# Minibinder design against an HTH asnC-type domain-containing protein

The target is a bacterial HTH asnC-type domain-containing protein.

Target sequence: MAPSKKPKVELDRFDLAILAILQKDNTTPQRQIGEAVNLSAPAVQRRIKRMEETGVIRANVALIDPVSVNQALTILVEVEVESEQIALLDAAKAAFTAAPEVQQCYYVTGDVDFMLVVIVPTMADYEAFTRRMFFGNANIKRFRTFVTMDPVKVGLSVPI

Starting binder: MDKLIDAAFKVLTEAYDKYSKEYYKLKAEGDKEALLSITRLWKKEFANFSDITVERSSKSSGGSTPIKVYLGEKTVENN

Here is the predicted structure of the unmutated complex.
């Protein structure tokens, strides 16, 4: 192991406390974080920067209300493929990753293969999405559509 | 294939439009008993239309082969 190689990140209790604060409000000033966790602002900044550089903090992005931007439908989709050949699964993963309508895509255990969270303005837009992504892909055998009636809790928080 | 897809989505879209309009109206009005009734109907009707299976020919390298589209209720797997 070369001496210039960055060590694997191990998180201590201060790192976790910082993450808990940032996950609730990522705009919290670093001085305020420091007061809460008993660290100086520069120490908080160094820890945050390291966690960003190492991928513990994956991204700093805004969370947008879909209805406010005319994306009225959130649809959960269960997807079953015909063939589990690796090349075909990789193609499906790539296609779902590239699709702007797909907010989330999980390759899952159980009796289906993928779980999608799809965000579109209307049912007509959903139909267009399925024509492109499912009917236009010979490896898609079956899909089941669950239109969200009430988004009771929507978020990506991690319990810490 | 276009006509089969159109038919499947006509049913799904009509069910969505019918029930979502009434659901959100009743929710805004606060009529809890009516809201419960429409919720049960919407969930039942959507279960009938939400499960789409596409059956394609086993000849994956073949030319134009028939595609069948099924609408089935498989949302809970134990029905």
């Amino acid at each position: 192991m070369a001496p210039s190689k960055k060590p694997k990140v191990e998180l201590d209790r201060f790192d976790l406390a910082i993450l808990a604060i940032l996950q609730k409000d990522n705009t919290t000033p670093q001085r305020q974080i420091g007061e809460a966790v008993n660290l100086s602002a520069p120490a908080v900044q160094r820890r945050i920067k390291r966690m960003e550089e190492t991928g513990v903090i994956r991204a700093n992005v805004a969370l947008i209300d879909p209805v406010s931007v005319n994306q009225a439908l959130t649809i959960l989709v269960e997807v079953e493929v015909e063939s589990e050949q690796i090349a075909l699964l990789d193609a499906a993963k790539a296609a779902f990753t590239a699709a702007p309508e797909v907010q989330q895509c999980y390759y899952v255990t159980g009796d289906v293969d993928f779980m999608l969270v799809v965000i579109v303005p209307t049912m007509a837009d959903y139909e267009a999405f399925t024509r492109r992504m499912f009917f236009g892909n010979a490896n898609i055998k079956r899909f089941r559509t669950f239109v969200t009636m009430d988004p009771v809790k929507v978020g990506l928080s991690v319990p810490i | 294939m276009d006509k089969l897809i159109d038919a499947a989505f006509k049913v799904l879209t009509e069910a969505y439009d019918k029930y979502s309009k009434e659901y959100y109206k009743l929710k805004a009005e606060g009529d809890k008993e009516a809201l419960l009734s429409i919720t049960r109907l919407w969930k039942k009707e959507f279960a009938n239309f939400s499960d789409i299976t596409v059956e394609r020919s086993s000849k994956s390298s073949g030319g134009s082969t028939p595609i069948k589209v099924y609408l089935g209720e498989k949302t809970v797997e134990n029905n």

All structures and binding outcomes here are computed predictions, not measurements.

## 1. Lys43 to Pro, Ile52 to Leu

The variant with Lys43 to Pro and Ile52 to Leu is predicted to bind the target worse than the starting design. Pro43 gives up the contact with target Met149, and proline may disturb the binder's second helix. Ile52, in the binder's first strand, lies against target Phe135 and Phe143 and pairs with the Phe143 backbone. Leu52 pairs with target Thr145 instead, and binder Val54 takes over Phe143. The strand has slipped along the target, though either replacement could be responsible.

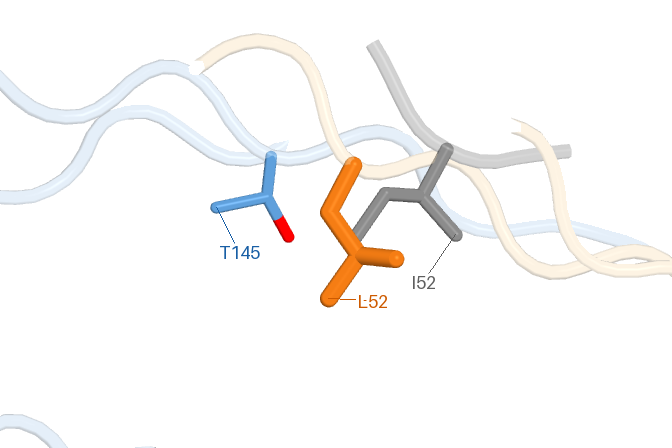
Ile52 to Leu near target Thr145, with the old binder laid onto the new pose, the old side chain gray, the new one orange and target residues blue. Throughout, dashed lines are the polar contacts of just the one model drawn; the discussion ignores those that don't recur across predictions.

## 2. Arg56 to Met, Glu77 to Asn

Swap Arg56 to Met and Glu77 to Asn, and the design ends up a weaker predicted binder. Arg56, in the binder's first strand, hydrogen-bonds to the backbone of target Phe134, Phe135, Asn137, Ala138 and Ile140, where a helix gives way to a loop. Arginine is well suited to donating to clustered carbonyls. Methionine cannot do this and loses contact, which is the likelier cause, since binder position 77 stays off the target.

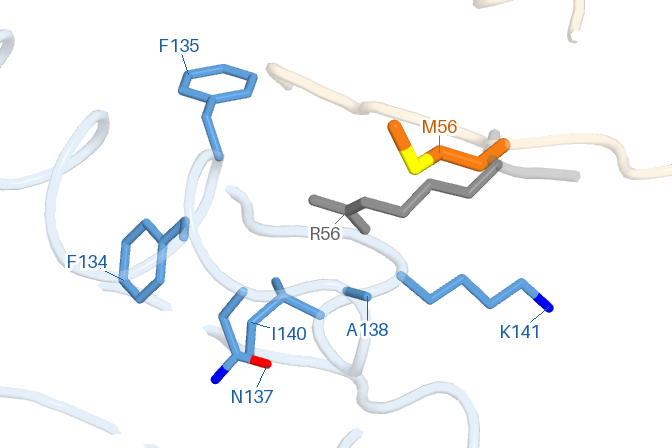
Arg56 to Met beside target Phe134, Phe135, Asn137, Ala138, Ile140 and Lys141.

## 3. Tyr23 to Ser, Lys43 to Arg, Phe46 to Leu

With the running best as the baseline, replacing Tyr23 with Ser, Lys43 with Arg and Phe46 with Leu lowers predicted affinity. Arg43 still reaches target Met149, but the smaller Ser23 and Leu46 let go of target Met149 and Val147, respectively. The binder shifts, and its Tyr24 loses a hydrogen bond to the Met149 backbone. Aromatic bulk probably helps fill this hydrophobic stretch.

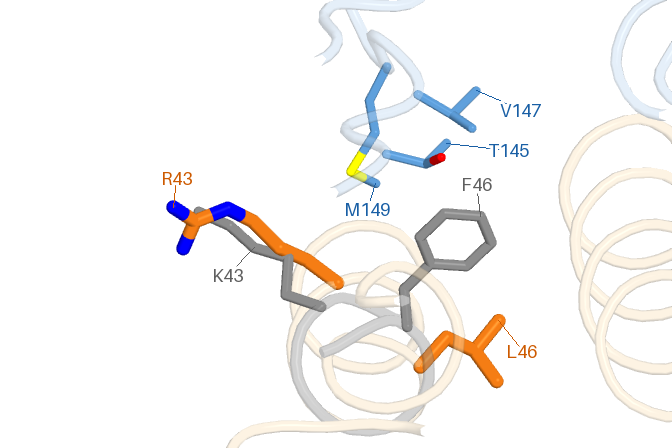
Lys43 to Arg and Phe46 to Leu, with target Thr145, Val147 and Met149.

## 4. Lys27 to Val, Asp51 to Gln

The variant with Lys27 to Val and Asp51 to Gln is a weaker binder than the running best in the model. In the binder's first strand, Gln51 touches target Arg142 and hydrogen-bonds to Arg144, but lacks the salt bridge from Asp51 to Arg142. In the first helix, Val27 loses lysine's faint contact with target Asp150. Each replacement removes a charge that complements the target, which may explain the decline.

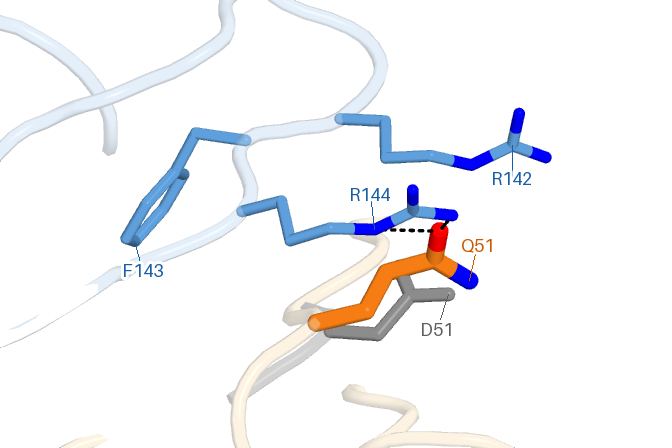
Asp51 to Gln beside target Arg142, Phe143 and Arg144.

## 5. Arg56 to Thr, Lys74 to Met, Thr75 to Tyr

The variant with Arg56 to Thr, Lys74 to Met and Thr75 to Tyr is expected to bind worse. Thr56 only grazes target Glu82 and Ala138, and arginine's backbone hydrogen bonds disappear. Binder loop positions 74 and 75 stay clear of the target. Threonine is polar but apparently too short to stand in for arginine.

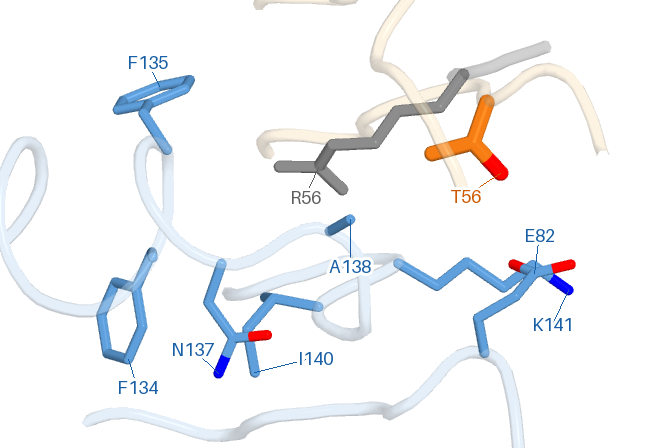
Arg56 to Thr, with target Glu82 and residues from Phe134 to Lys141.

## 6. Ala15 to Val, Phe46 to Trp

Change Ala15 to Val and Phe46 to Trp, and the design becomes a stronger predicted binder. In the binder's second helix, Phe46 rests against target Val147. Trp46 keeps that contact, extends to target Met123 and Thr145, and hydrogen-bonds to the Thr145 backbone. Its larger ring and NH donor plausibly explain the gain, although Val15, which does not touch the target, could contribute within the binder. Both replacements enter the running best.

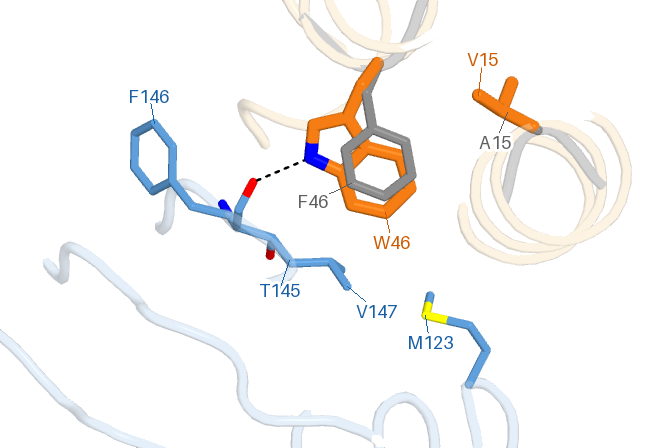
Phe46 to Trp and Ala15 to Val, with target Met123, Thr145, Phe146 and Val147.

## 7. Thr13 to Ser, Trp42 to Tyr, Ser50 to Phe

Against the running best, replacing Thr13 with Ser, Trp42 with Tyr and Ser50 with Phe sharply lowers predicted affinity. Ser13, in the binder's first helix, only brushes target Met123, and binder Trp46 loses that residue too. Tyr42 still meets target Met149, and Phe50 keeps serine's contacts with target Thr145. Thinner cover over Met123 may contribute, but the contacts do not explain so large a drop.

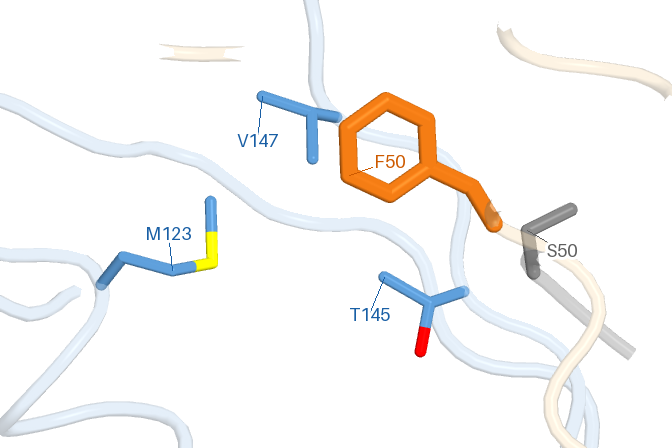
Ser50 to Phe, with target Met123, Thr145 and Val147.

## 8. Ser50 to Leu, Val54 to Ile

The variant with Ser50 to Leu and Val54 to Ile is a stronger predicted binder than the running best. Leu50, in the loop before the binder's first strand, keeps its backbone pairing with target Thr145 and now lies against target Arg144 and Phe146. Ile54, like valine, touches target Phe135 and pairs with target Lys141. Binder Val69 also reaches Phe135. Extra nonpolar surface on an intact strand is a plausible explanation, though the replacements cannot be credited separately. Both are carried forward.

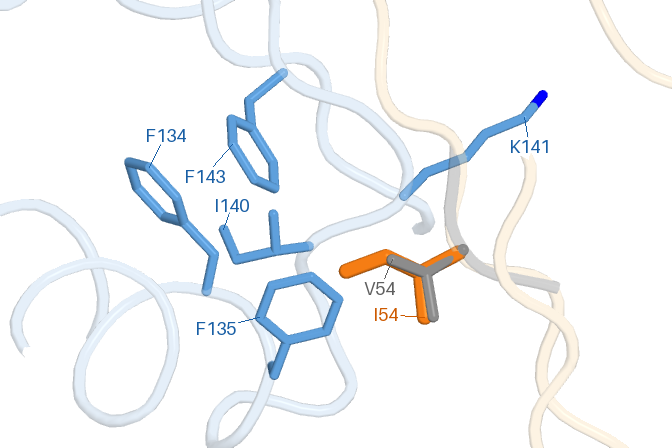
Val54 to Ile among target Phe134, Phe135, Ile140, Lys141 and Phe143.

## 9. Leu12 to Ala, Arg56 to Trp

The variant with Leu12 to Ala and Arg56 to Trp binds worse in the model. Trp56 leans on target Phe135, Asn137 and Ala138 and hydrogen-bonds to the Ala138 and Ile140 backbone, but loses arginine's bonds to Phe134, Phe135 and Asn137. The added ring contact seems not to compensate. Binder position 12 only skims target Met123 either way, though shrinking it could loosen the binder's core.

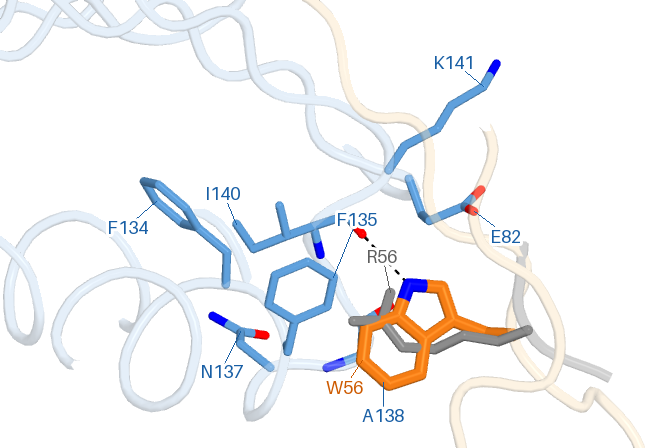
Arg56 to Trp, with target Glu82 and residues from Phe134 to Lys141.

## 10. Ile5 to Lys, Thr39 to Phe, Lys43 to Met

Swap Ile5 to Lys, Thr39 to Phe and Lys43 to Met, and the design ends up a far weaker predicted binder. Ile5, in the binder's first helix, sits against target Arg131 and Phe135. Lys5 keeps Phe135 but brings a positive charge close to Arg131, and binder Asp2 loses its salt bridge there. Phe39 still touches target Met149, Met43 does not, and binder Trp46 loses its hydrogen bond. Repulsion is a plausible contributor, but the damage is widespread.

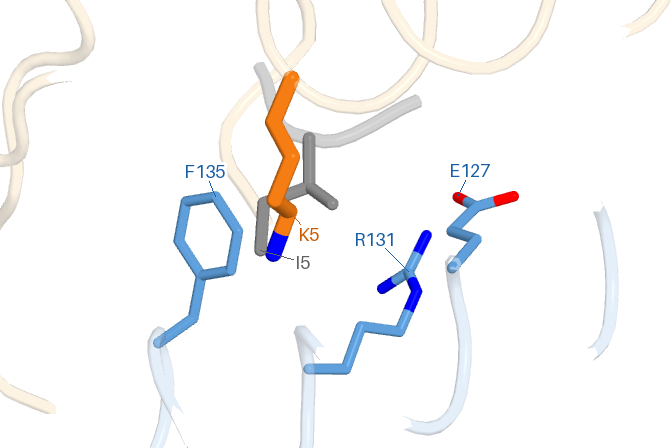
Ile5 to Lys near target Glu127, Arg131 and Phe135.

## 11. Met1 to Phe, Trp46 to Arg, Ile54 to Val

Relative to the running best, replacing Met1 with Phe, Trp46 with Arg and Ile54 with Val greatly lowers predicted affinity. Phe1 and Val54 both stay on target Phe135. Arg46, however, loses tryptophan's contact with target Val147 and its hydrogen bond to target Thr145, while binder Tyr23 and Thr39 leave target Met149. A charged side chain in this nonpolar site is the main suspect.

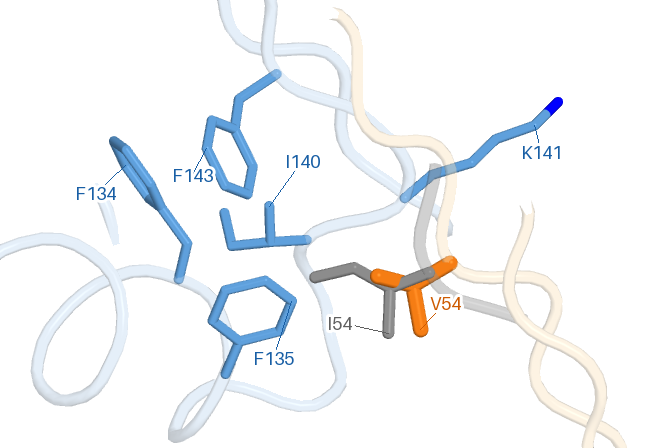
Ile54 to Val among target Phe134, Phe135, Ile140, Lys141 and Phe143.

## 12. Asp6 to Lys, Ser20 to Val, Thr75 to Glu

The variant with Asp6 to Lys, Ser20 to Val and Thr75 to Glu is a stronger computed binder than the running best. Asp6, in the binder's first helix, forms a salt bridge with target Arg131 but also sits near the like-charged target Glu127. Lys6 touches both only lightly, and binder Ile5 gains contact with Glu127. Relieving the repulsion may outweigh the lost bridge, although Val20 and Glu75, both off the target, could act indirectly. All three are kept.

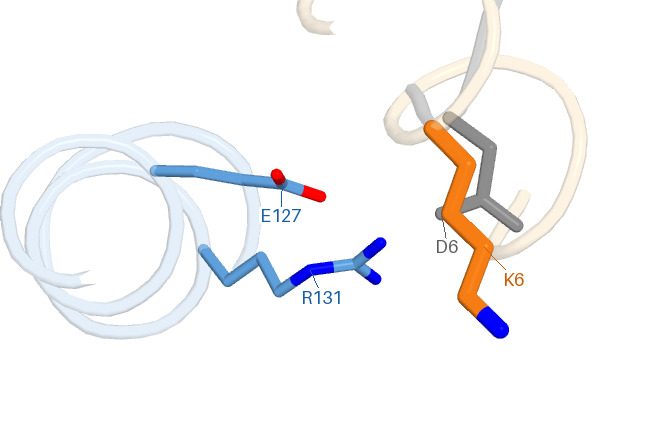
Asp6 to Lys beside target Glu127 and Arg131.

## 13. Asp51 to Glu, Arg56 to Leu

The variant with Asp51 to Glu and Arg56 to Leu is predicted to bind much worse. Glu51 preserves the salt bridge that Asp51 now makes with target Arg144, but loses contact with target Arg142. Leu56 has no side-chain donor and only grazes target Glu82, while binder Met1 leaves target Phe135. Losing arginine's hydrogen bonds is again the likeliest cause.

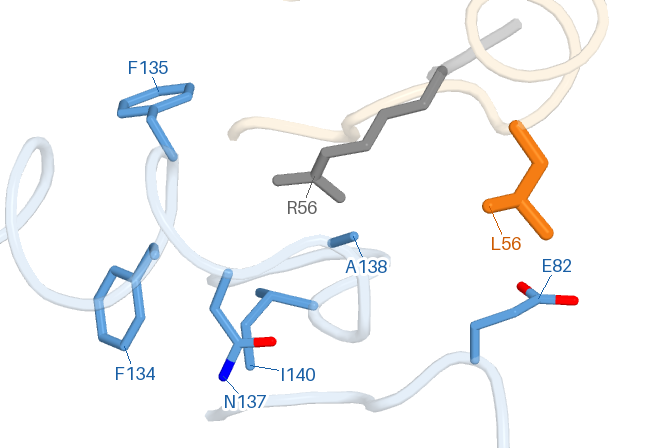
Arg56 to Leu, with target Glu82, Phe134, Phe135, Asn137, Ala138 and Ile140.

## 14. Met1 to Ala, Leu50 to Lys

Change Met1 to Ala and Leu50 to Lys, and the design is expected to bind about as well as the running best, which stays unchanged. Ala1 gives up target Phe135, so that terminal contact appears dispensable. Lys50 keeps leucine's contacts with target Arg144, Thr145 and Phe146, despite sharing the charge of Arg144. Its long carbon chain may do much of leucine's job.

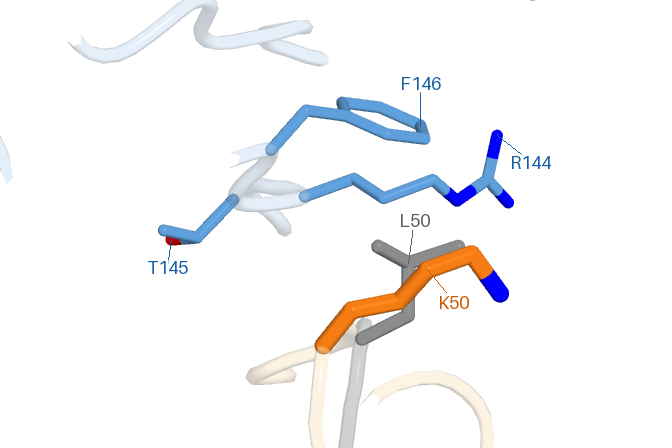
Leu50 to Lys beside target Arg144, Thr145 and Phe146.

## 15. Lys43 to Glu, Ile52 to Phe

With the running best as the baseline, replacing Lys43 with Glu and Ile52 with Phe steeply lowers predicted affinity. The model cannot place this variant reliably, so its contacts are unknown. Phenylalanine might crowd target Phe135 and Phe143, and glutamate reverses a charge beside target Met149, but neither explanation can be checked.

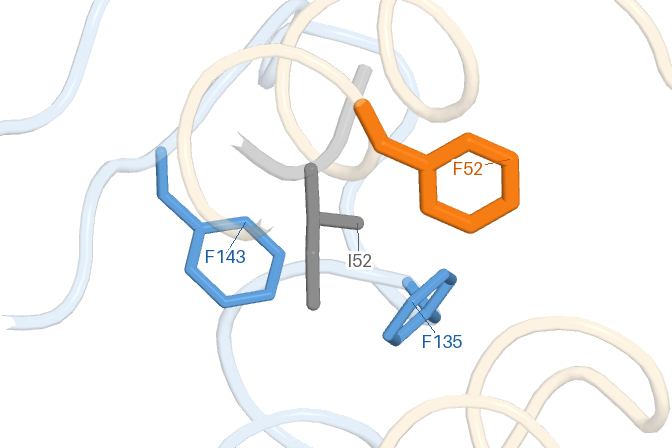
Ile52 to Phe near target Phe135 and Phe143, with the variant laid onto the earlier design's pose.

## 16. Phe9 to Asn, Ile54 to Leu

The variant with Phe9 to Asn and Ile54 to Leu is a weaker predicted binder than the running best. Phe9, in the binder's first helix, spans target Met123, Tyr126, Glu127 and Thr130. Asn9 touches Glu127 and hydrogen-bonds to Thr130 but abandons the others. Leu54 retains isoleucine's contacts, so the missing ring is the likelier cause, although binder Arg56 also loses its bond to target Ala138.

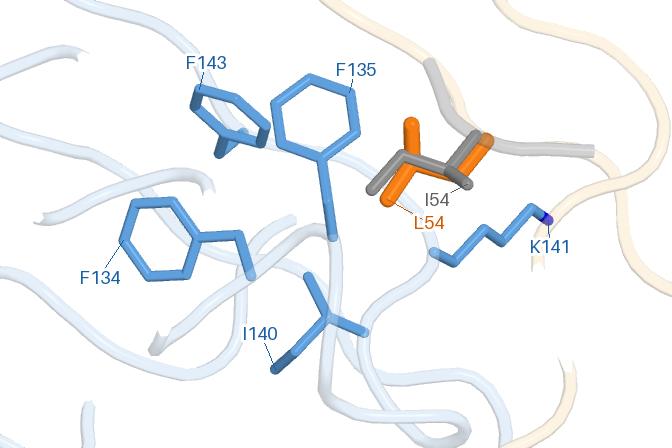
Ile54 to Leu among target Phe134, Phe135, Ile140, Lys141 and Phe143.

## 17. Asp2 to Ser, Tyr24 to Arg, Ile52 to Tyr

The variant with Asp2 to Ser, Tyr24 to Arg and Ile52 to Tyr binds worse in the model. Ser2 hydrogen-bonds to target Arg131 but cannot form aspartate's salt bridge. Arg24 loses tyrosine's bond to the target Met149 backbone. Tyr52 holds target Phe143 but loses Phe135, which binder Phe9 now reaches. Any of these losses could contribute.

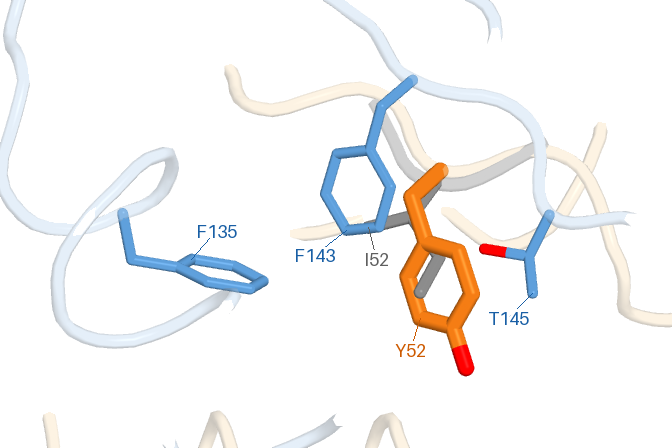
Ile52 to Tyr, with target Phe135, Phe143 and Thr145.

## The final design and what the target favors

The best design overall is variant 12, which is predicted to bind far better than the start. It carries Asp6 to Lys, Ala15 to Val, Ser20 to Val, Phe46 to Trp, Ser50 to Leu, Val54 to Ile and Thr75 to Glu, and its interface is modelled with confidence.

Final binder: MDKLIKAAFKVLTEVYDKYVKEYYKLKAEGDKEALLSITRLWKKEWANFLDITIERSSKSSGGSTPIKVYLGEKEVENN

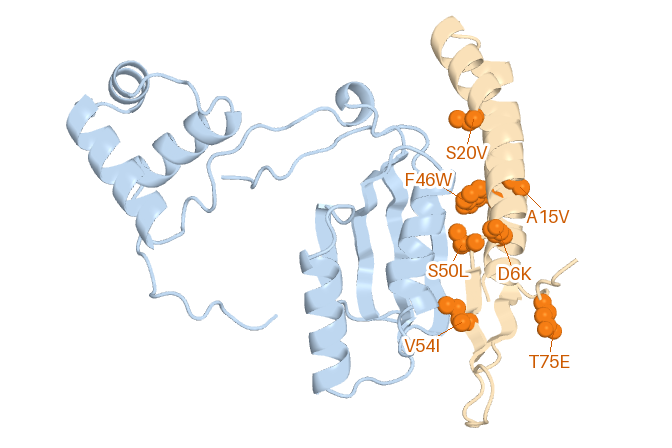
The whole final complex, with the target pale blue, the binder pale orange and side chains that differ from the start as orange spheres.

Every variant combines replacements, so preferences at single positions are inferences. The predictions favor a binder whose backbone pairs with target Lys141, Phe143 and Thr145, with isoleucines at binder positions 52 and 54 against target Phe135. Position 50 suits leucine and tolerates lysine. Arg56 is the best-supported side chain: it bonds to the target's helix end and loop, and every variant replacing it fares worse.

On the binder's helices, the predictions favor large aromatics: Phe9 over target Met123 and Tyr126, Trp46 at target Thr145 and Val147, and Tyr23, Tyr24 and Trp42 around target Met149. They also favor binder Asp2 at target Arg131, Asp51 near target Arg142 and Arg144, and possibly no acid at position 6, beside target Glu127. They argue against shrinking the aromatics, placing positive charge at binder positions 5 or 46, and replacing Ile52 or Arg56.